Biochemist: The target is a LuxR family two-component transcriptional regulator from Bacillales.

Target sequence: MTNIKILVCDDHEILRKGIVELLNLQEGMEVIGEAVNGLEAVTHTEKLEPDVVLMDIQMPDYNGLEAVKKIREQNQEVKIIMLTVSDEEKDLYTSIKNGANGYLLKNMNLNDLFAHIHGVLKGEASFSPGLANKLLYEFKSMAERLQSQKGSQYNLSDREMDVLELVVKGYSNEEIGDLLFISQHTVKKHLGNILQKLHVKNRYQAANFAVKEGLIDDQE

Starting binder: MTEEEKIKKRHYYVRQAAIALNIIDIMMEEYKGQFSEKTKRMLEDKKDQLLDLYDNSSKYTADEFIDRARKLLDEVFEIARKQKEANKQ

Backbone model:
Amino acid sequence: MTNIKILVCDDHEILRKGIVELLNLQEGMEVIGEAVNGLEAVTHTEKLEPDVVLMDIQMPDYNGLEAVKKIREQNQEVKIIMLTVSDEEKDLYTSIKNGANGYLLKNMNLNDLFAHIHGVLKGEASFSPGLANKLLYEFKSMAERLQSQKGSQYNLSDREMDVLELVVKGYSNEEIGDLLFISQHTVKKHLGNILQKLHVKNRYQAANFAVKEGLIDDQE
Amino acid sequence: MTEEEKIKKRHYYVRQAAIALNIIDIMMEEYKGQFSEKTKRMLEDKKDQLLDLYDNSSKYTADEFIDRARKLLDEVFEIARKQKEANKQ
């Protein structure tokens, strides 16, 4: 039984490396190439003939949406799963229109990556009109949530939301303190409260939870 | 590169590291039944080092941060691969 051959297309070096390593640890899967922009994604798909392409949308030189469209001009068989941070309704719709077989948010659906890969190879993740409408509705609902309204769902104060947003954006506690005009000690106190209110154990779990639950939009 | 651009580049990598820590969590949960207790301790130690790097990101330039993060991630998955290879024998 041959391995599922996967091409991973993402310009985020640490994240791409993590995904590649996770996939290569899984028996029955093999990453046979990587791409860091849309042009490489198209070229490597043609050259390497993968079974599955994991495609980020936001890449330089040729974004992932254009890459999907270009690949489909030459190859109708390869399975393409968008793996991206974009929660924009238009990006989901365009990816389906351009020929993607699946769509995963990096912060929300990574736990099910293996199942999604197997599913698209069986045809289970085809983008029928009904499925596309369901996905668009779910993303539209997420897009309509306001940050402050979502924060009140978890009983986060306005200041706690300010801190959480900056944590998601990659600011250190020192940088957060400087930006909000509070001490680093006060930032740590707010973060401690955030951890308790979100029922998470540490800073990175808070950041990932916030994006996963739609509390903070991670569009950068 | 301006100071603002240097900070944005570091934040760009820090955000990736948060997701990479989540990937490590997923890997450790998925394969926990296949790891010896020694391997689990080694993985936790390396994960804790990456977490420390993440929590103290302002102490590093963007290039220092990504180089250290990549190395730690390599070590995590090398430990996992060695255990899985040993299980095949």

All structures and binding outcomes here are predictions, with no measurements behind them.

What does changing the binder's tyrosine 31 to valine do?

Structural biologist: Predicted binding is far weaker. Tyr31, on helix 1, rests against target Leu25 and hydrogen bonds to Gln26. Valine lacks both the reach and the hydroxyl, which may explain why this design cannot be placed reliably on the target.

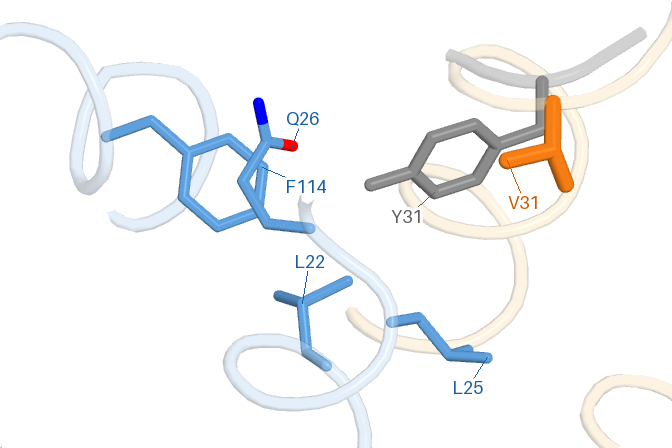
Tyrosine 31 to valine, with the old side chain gray, the new one orange, and target residues including Leu25 and Gln26 blue. Here and below, any dashes link polar atoms that lie close in one sampled model; the text goes by what most predictions agree on, which may be fewer bonds.

Biochemist: And alanine 20 to phenylalanine?

Structural biologist: That also gives much weaker predicted binding. Ala20, on helix 1, only grazes target Ile14. No dependable complex emerges with phenylalanine, possibly because a ring has no room there.

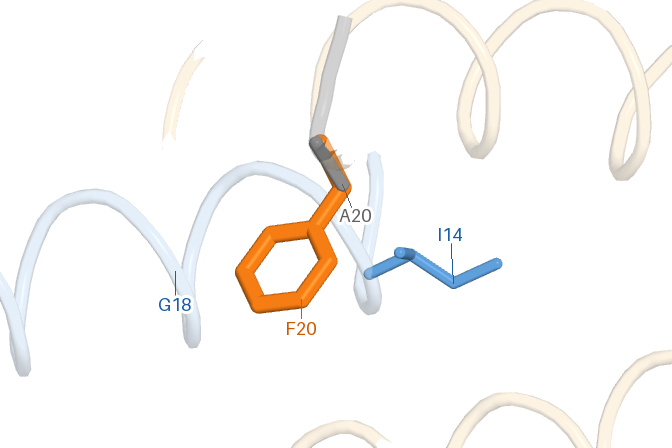
Alanine 20 to phenylalanine, beside target Ile14 and Gly18.

Biochemist: What about tyrosine 31 to threonine?

Structural biologist: Binding is predicted to be weaker, and the binder's placement is uncertain. Threonine has a hydroxyl but, like valine, is probably too short to replace tyrosine against target Leu25 and Gln26.

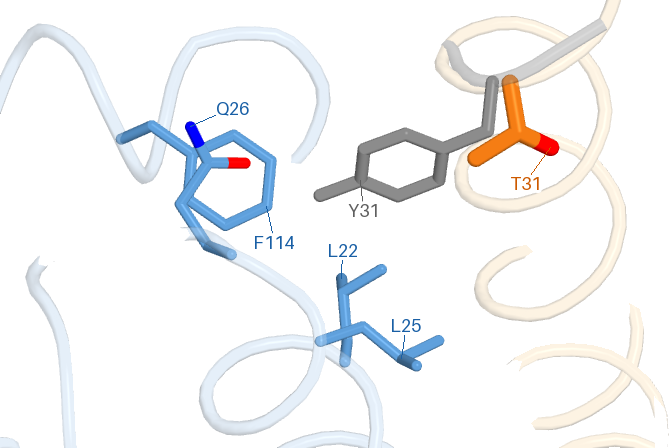
Tyrosine 31 to threonine, near target Leu25 and Gln26.

Biochemist: How does glutamine 16 to arginine fare?

Structural biologist: Predicted binding weakens. Gln16, on helix 1, hydrogen bonds to the target backbone at Glu13, Ile14 and Leu15, where a helix begins. Exposed backbone NH groups suit an acceptor, which arginine's side chain lacks. That is an inference, since this design has no trustworthy bound structure.

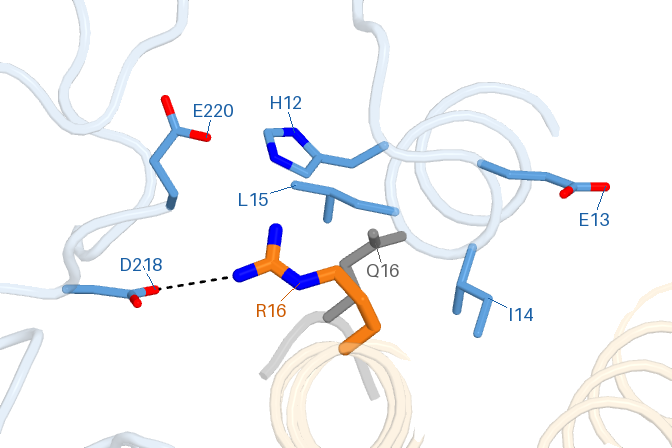
Glutamine 16 to arginine, by target His12, Glu13, Ile14 and Leu15.

Biochemist: What comes of glutamate 30 to tyrosine?

Structural biologist: Stronger predicted binding, so this design replaces the start as the reference for further substitutions. Both side chains reach from helix 1 to target Phe114, and an aromatic ring plausibly suits that nonpolar partner better than a carboxylate.

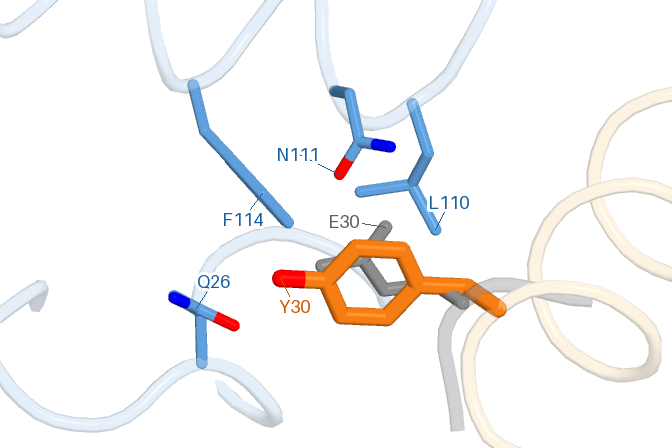
Glutamate 30 to tyrosine, with target Leu110, Asn111 and Phe114.

Biochemist: On that reference, what about isoleucine 23 to tyrosine?

Structural biologist: Predicted binding is about the same. Ile23, on helix 1, meets target Gly18 and Leu22, and tyrosine adds Leu15 and Ile19. The wider contact brings no evident benefit, so the substitution is not kept.

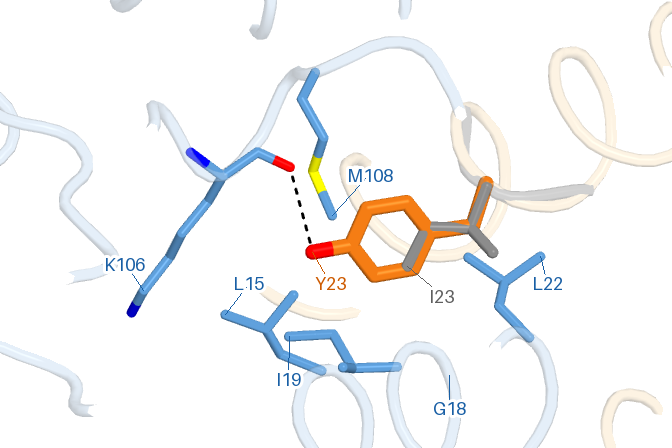
Isoleucine 23 to tyrosine, among target Leu15, Gly18, Ile19 and Leu22.

Biochemist: And tyrosine 30 to alanine?

Structural biologist: Modelled binding is weaker. Alanine loses target Phe114 and only brushes Asn111. Although binder Asp74 gains a contact with target Lys17, the ring appears to matter more, and Tyr30 stays.

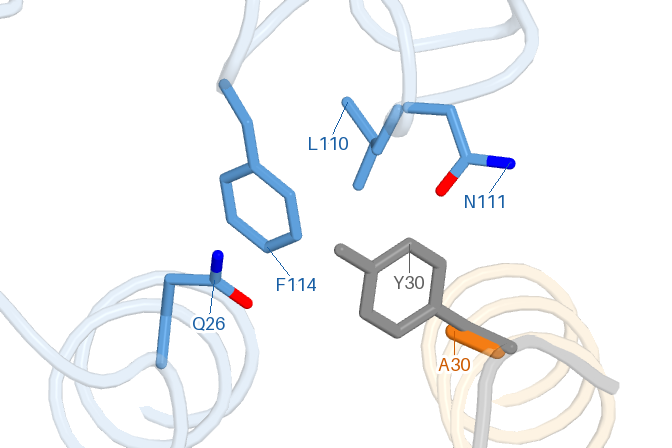
Tyrosine 30 to alanine, near target Asn111 and Phe114.

Biochemist: What happens with arginine 81 to histidine?

Structural biologist: The prediction is far weaker binding, with no reliable arrangement of the two chains. Arg81, on helix 3, forms a salt bridge with target Glu21. Histidine is shorter and mostly neutral, so it probably cannot maintain that pairing.

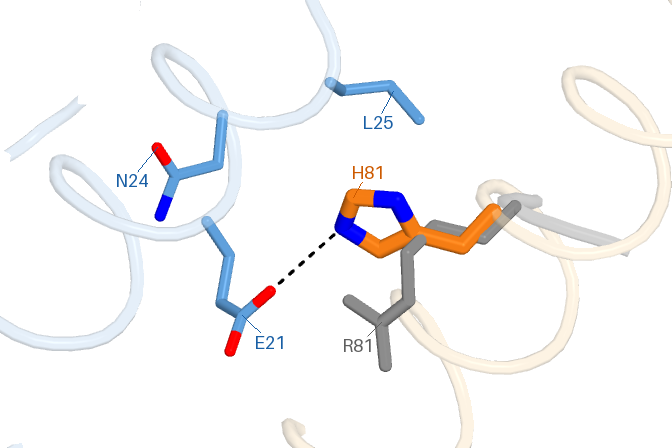
Arginine 81 to histidine, with target Glu21, Asn24 and Leu25.

Biochemist: How about isoleucine 26 to serine?

Structural biologist: Predicted binding is stronger, and Ser26 joins Tyr30 in the reference. Either residue at this helix 1 position touches target Leu110, while binder Arg15 loses its packing and salt bridge with target Glu220. These contacts don't explain the gain.

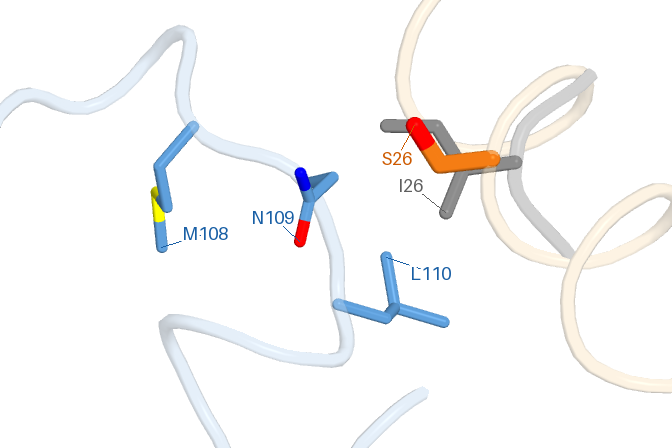
Isoleucine 26 to serine, beside target Met108, Asn109 and Leu110.

Biochemist: And arginine 41 to lysine?

Structural biologist: Computed binding hardly moves, and the reference stands. Neither side chain at this helix 2 position engages the target consistently. Binder Ser26 loses contact with target Leu110 at no apparent cost.

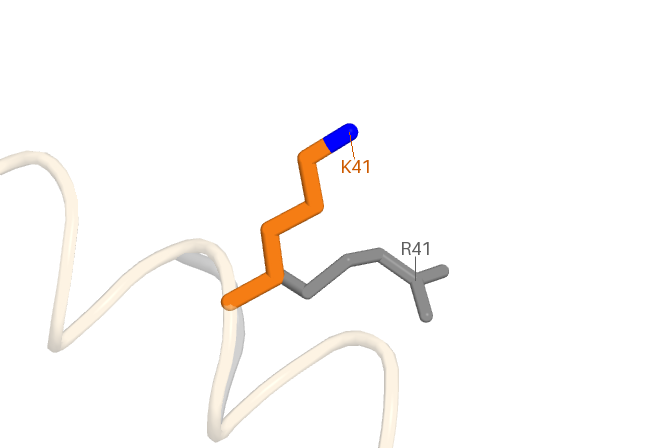
Arginine 41 to lysine, with no target residue near enough to draw.

Biochemist: What does methionine 27 to glutamine do?

Structural biologist: It makes predicted binding much weaker. Met27, on helix 1, lies against target Leu22 and Leu25, whereas glutamine holds no lasting contact, probably because its polar amide suits those leucines poorly. Binder Asn22 gains contact with target Asn208, but binder Tyr12 and Gln16 lose interactions along target Asp11 to Glu13.

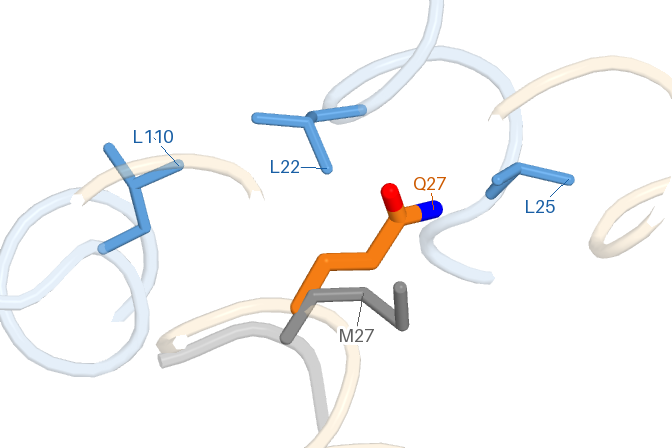
Methionine 27 to glutamine, by target Leu22, Leu25 and Leu110.

Biochemist: What about glutamine 16 to arginine in the current reference?

Structural biologist: Here predicted binding is far weaker. Arginine touches target His12 and Val85 but gives up glutamine's hydrogen bonds to the backbone of Glu13 and Ile14. New contacts elsewhere, including binder Ile19 against target Lys106, apparently cannot compensate. This supports the idea that the site needs an acceptor.

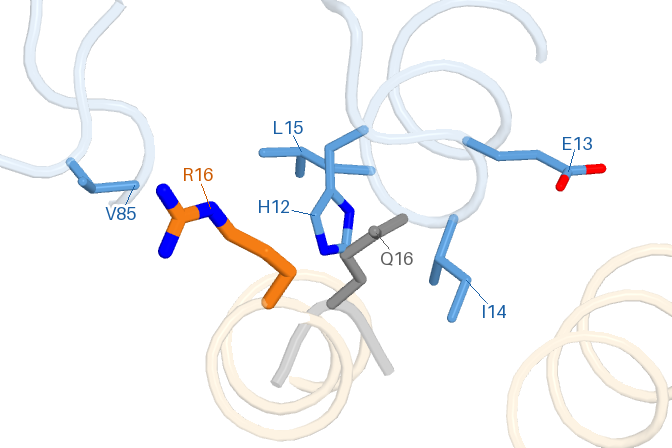
Glutamine 16 to arginine, with target His12, Glu13, Ile14 and Val85.

Biochemist: And isoleucine 23 to tyrosine in the current reference?

Structural biologist: This time predicted binding is stronger, and Tyr23 is kept. Isoleucine here touches only target Gly18. Tyrosine also reaches Leu15, Ile19 and Leu22 and hydrogen bonds to the backbone of target Lys106. Binder Ser26 trades packing against target Leu110 for a hydrogen bond to its backbone and a contact with Asn109. Only Ser26 distinguishes this design from the earlier Tyr23 one, so the smaller neighbor may let the ring settle more favorably.

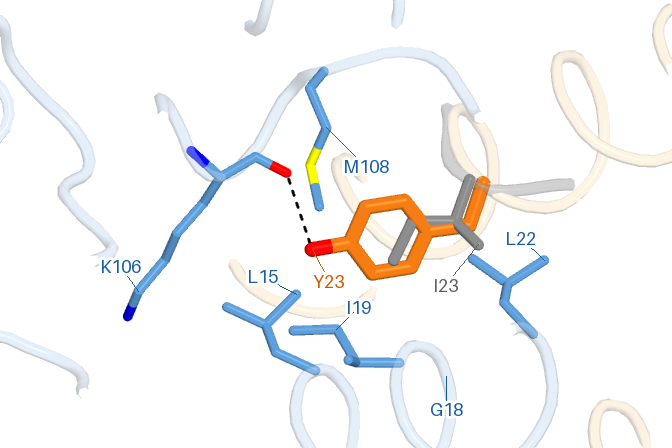
Isoleucine 23 to tyrosine, among target Leu15, Ile19, Leu22 and Lys106.

Biochemist: How does arginine 70 to leucine turn out?

Structural biologist: Modelled binding is stronger, making this the reference. Arg70, on helix 3, forms a salt bridge with target Glu13 and lies against Lys17. Leucine gives up the bridge but touches target Ile14 as well as Lys17. Added nonpolar packing, and less positive charge beside the lysine, may outweigh the loss.

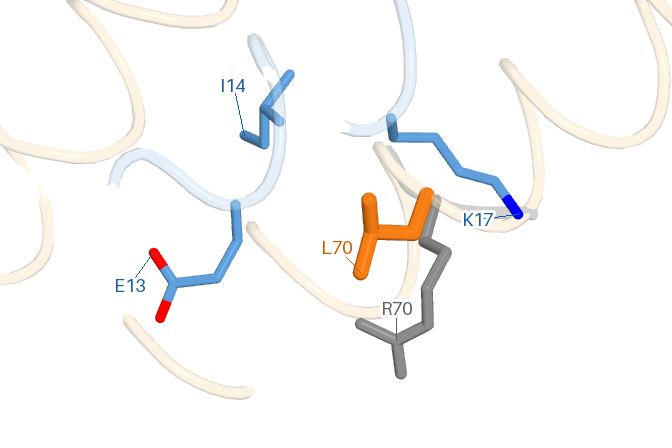
Arginine 70 to leucine, near target Glu13, Ile14 and Lys17.

Biochemist: What about alanine 80 to glutamate?

Structural biologist: Far weaker binding is predicted, with no convincing docked structure. Ala80, on helix 3, sits against target Leu25, where a larger, charged side chain is probably hard to accommodate.

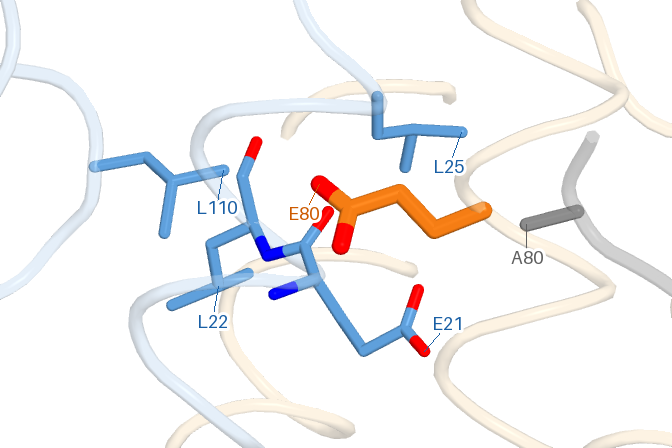
Alanine 80 to glutamate, laid onto the earlier design's pose beside target Glu21, Leu22 and Leu25.

Biochemist: And histidine 11 to leucine?

Structural biologist: Predicted binding is essentially unchanged, so His11 stays on helix 1. Leucine preserves the packing against target Gly170 and Tyr171 but drops the hydrogen bond to Glu175, suggesting that bond is dispensable. Binder Ile19 also gains contact with target Asn107.

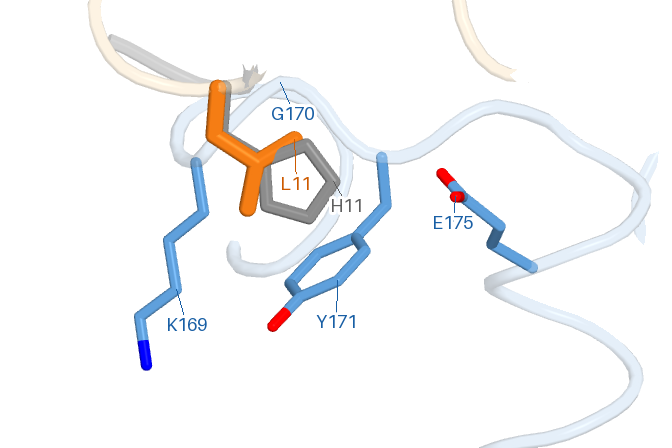
Histidine 11 to leucine, by target Gly170, Tyr171 and Glu175.

Biochemist: What does arginine 41 to lysine do in this reference?

Structural biologist: It leaves predicted binding about level and is not kept. Again, neither residue makes a persistent contact with the target.

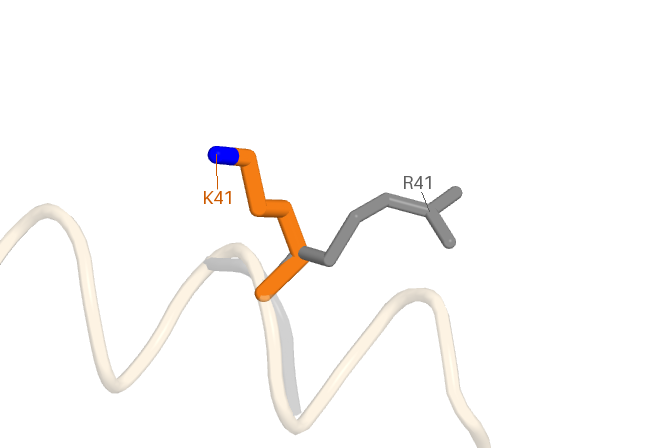
Arginine 41 to lysine, with no target residue within drawing range.

Biochemist: Which design comes out best overall?

Structural biologist: The one combining glutamate 30 to tyrosine, isoleucine 26 to serine, isoleucine 23 to tyrosine and arginine 70 to leucine. Its predicted binding is far stronger than the start's, and its interface is modelled with confidence.

Final binder: MTEEEKIKKRHYYVRQAAIALNYIDSMMEYYKGQFSEKTKRMLEDKKDQLLDLYDNSSKYTADEFIDRALKLLDEVFEIARKQKEANKQ

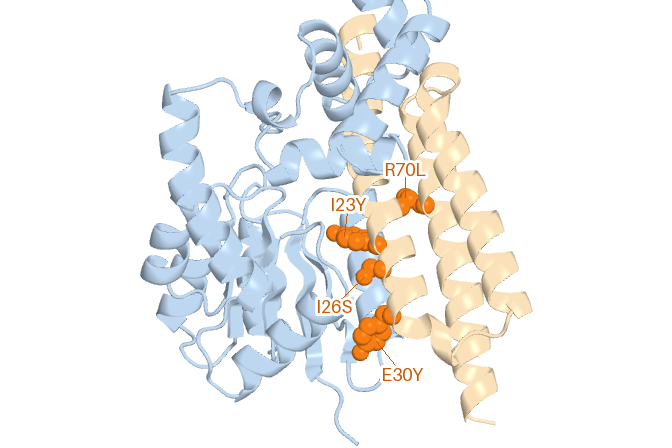
The whole final complex, with the target pale blue, the binder pale orange and side chains that differ from the start as orange spheres.

Biochemist: So what does this target want from a binder?

Structural biologist: The predictions favor nonpolar cover for the target helix bearing Ile14, Leu22 and Leu25, supplied by binder Tyr23, Met27, Tyr31 and Leu70, plus an aromatic ring at binder position 30 against target Phe114. Tyr23 helps when position 26 is serine rather than isoleucine, so those two are best considered together.

They also favor specific polar partners: the amide of binder Gln16 at the target backbone, and the long, positive Arg81 at target Glu21. Binder Leu21, Leu51 and Tyr54 cover a second patch around target Tyr204, though no substitution tests them.

The changes to avoid, by these predictions, are a bulky ring at binder position 20, short side chains at 30 or 31, a polar amide at 27, a carboxylate at 80, arginine at 16 and histidine at 81. Leucine at 11 and lysine at 41 appear to be tolerated.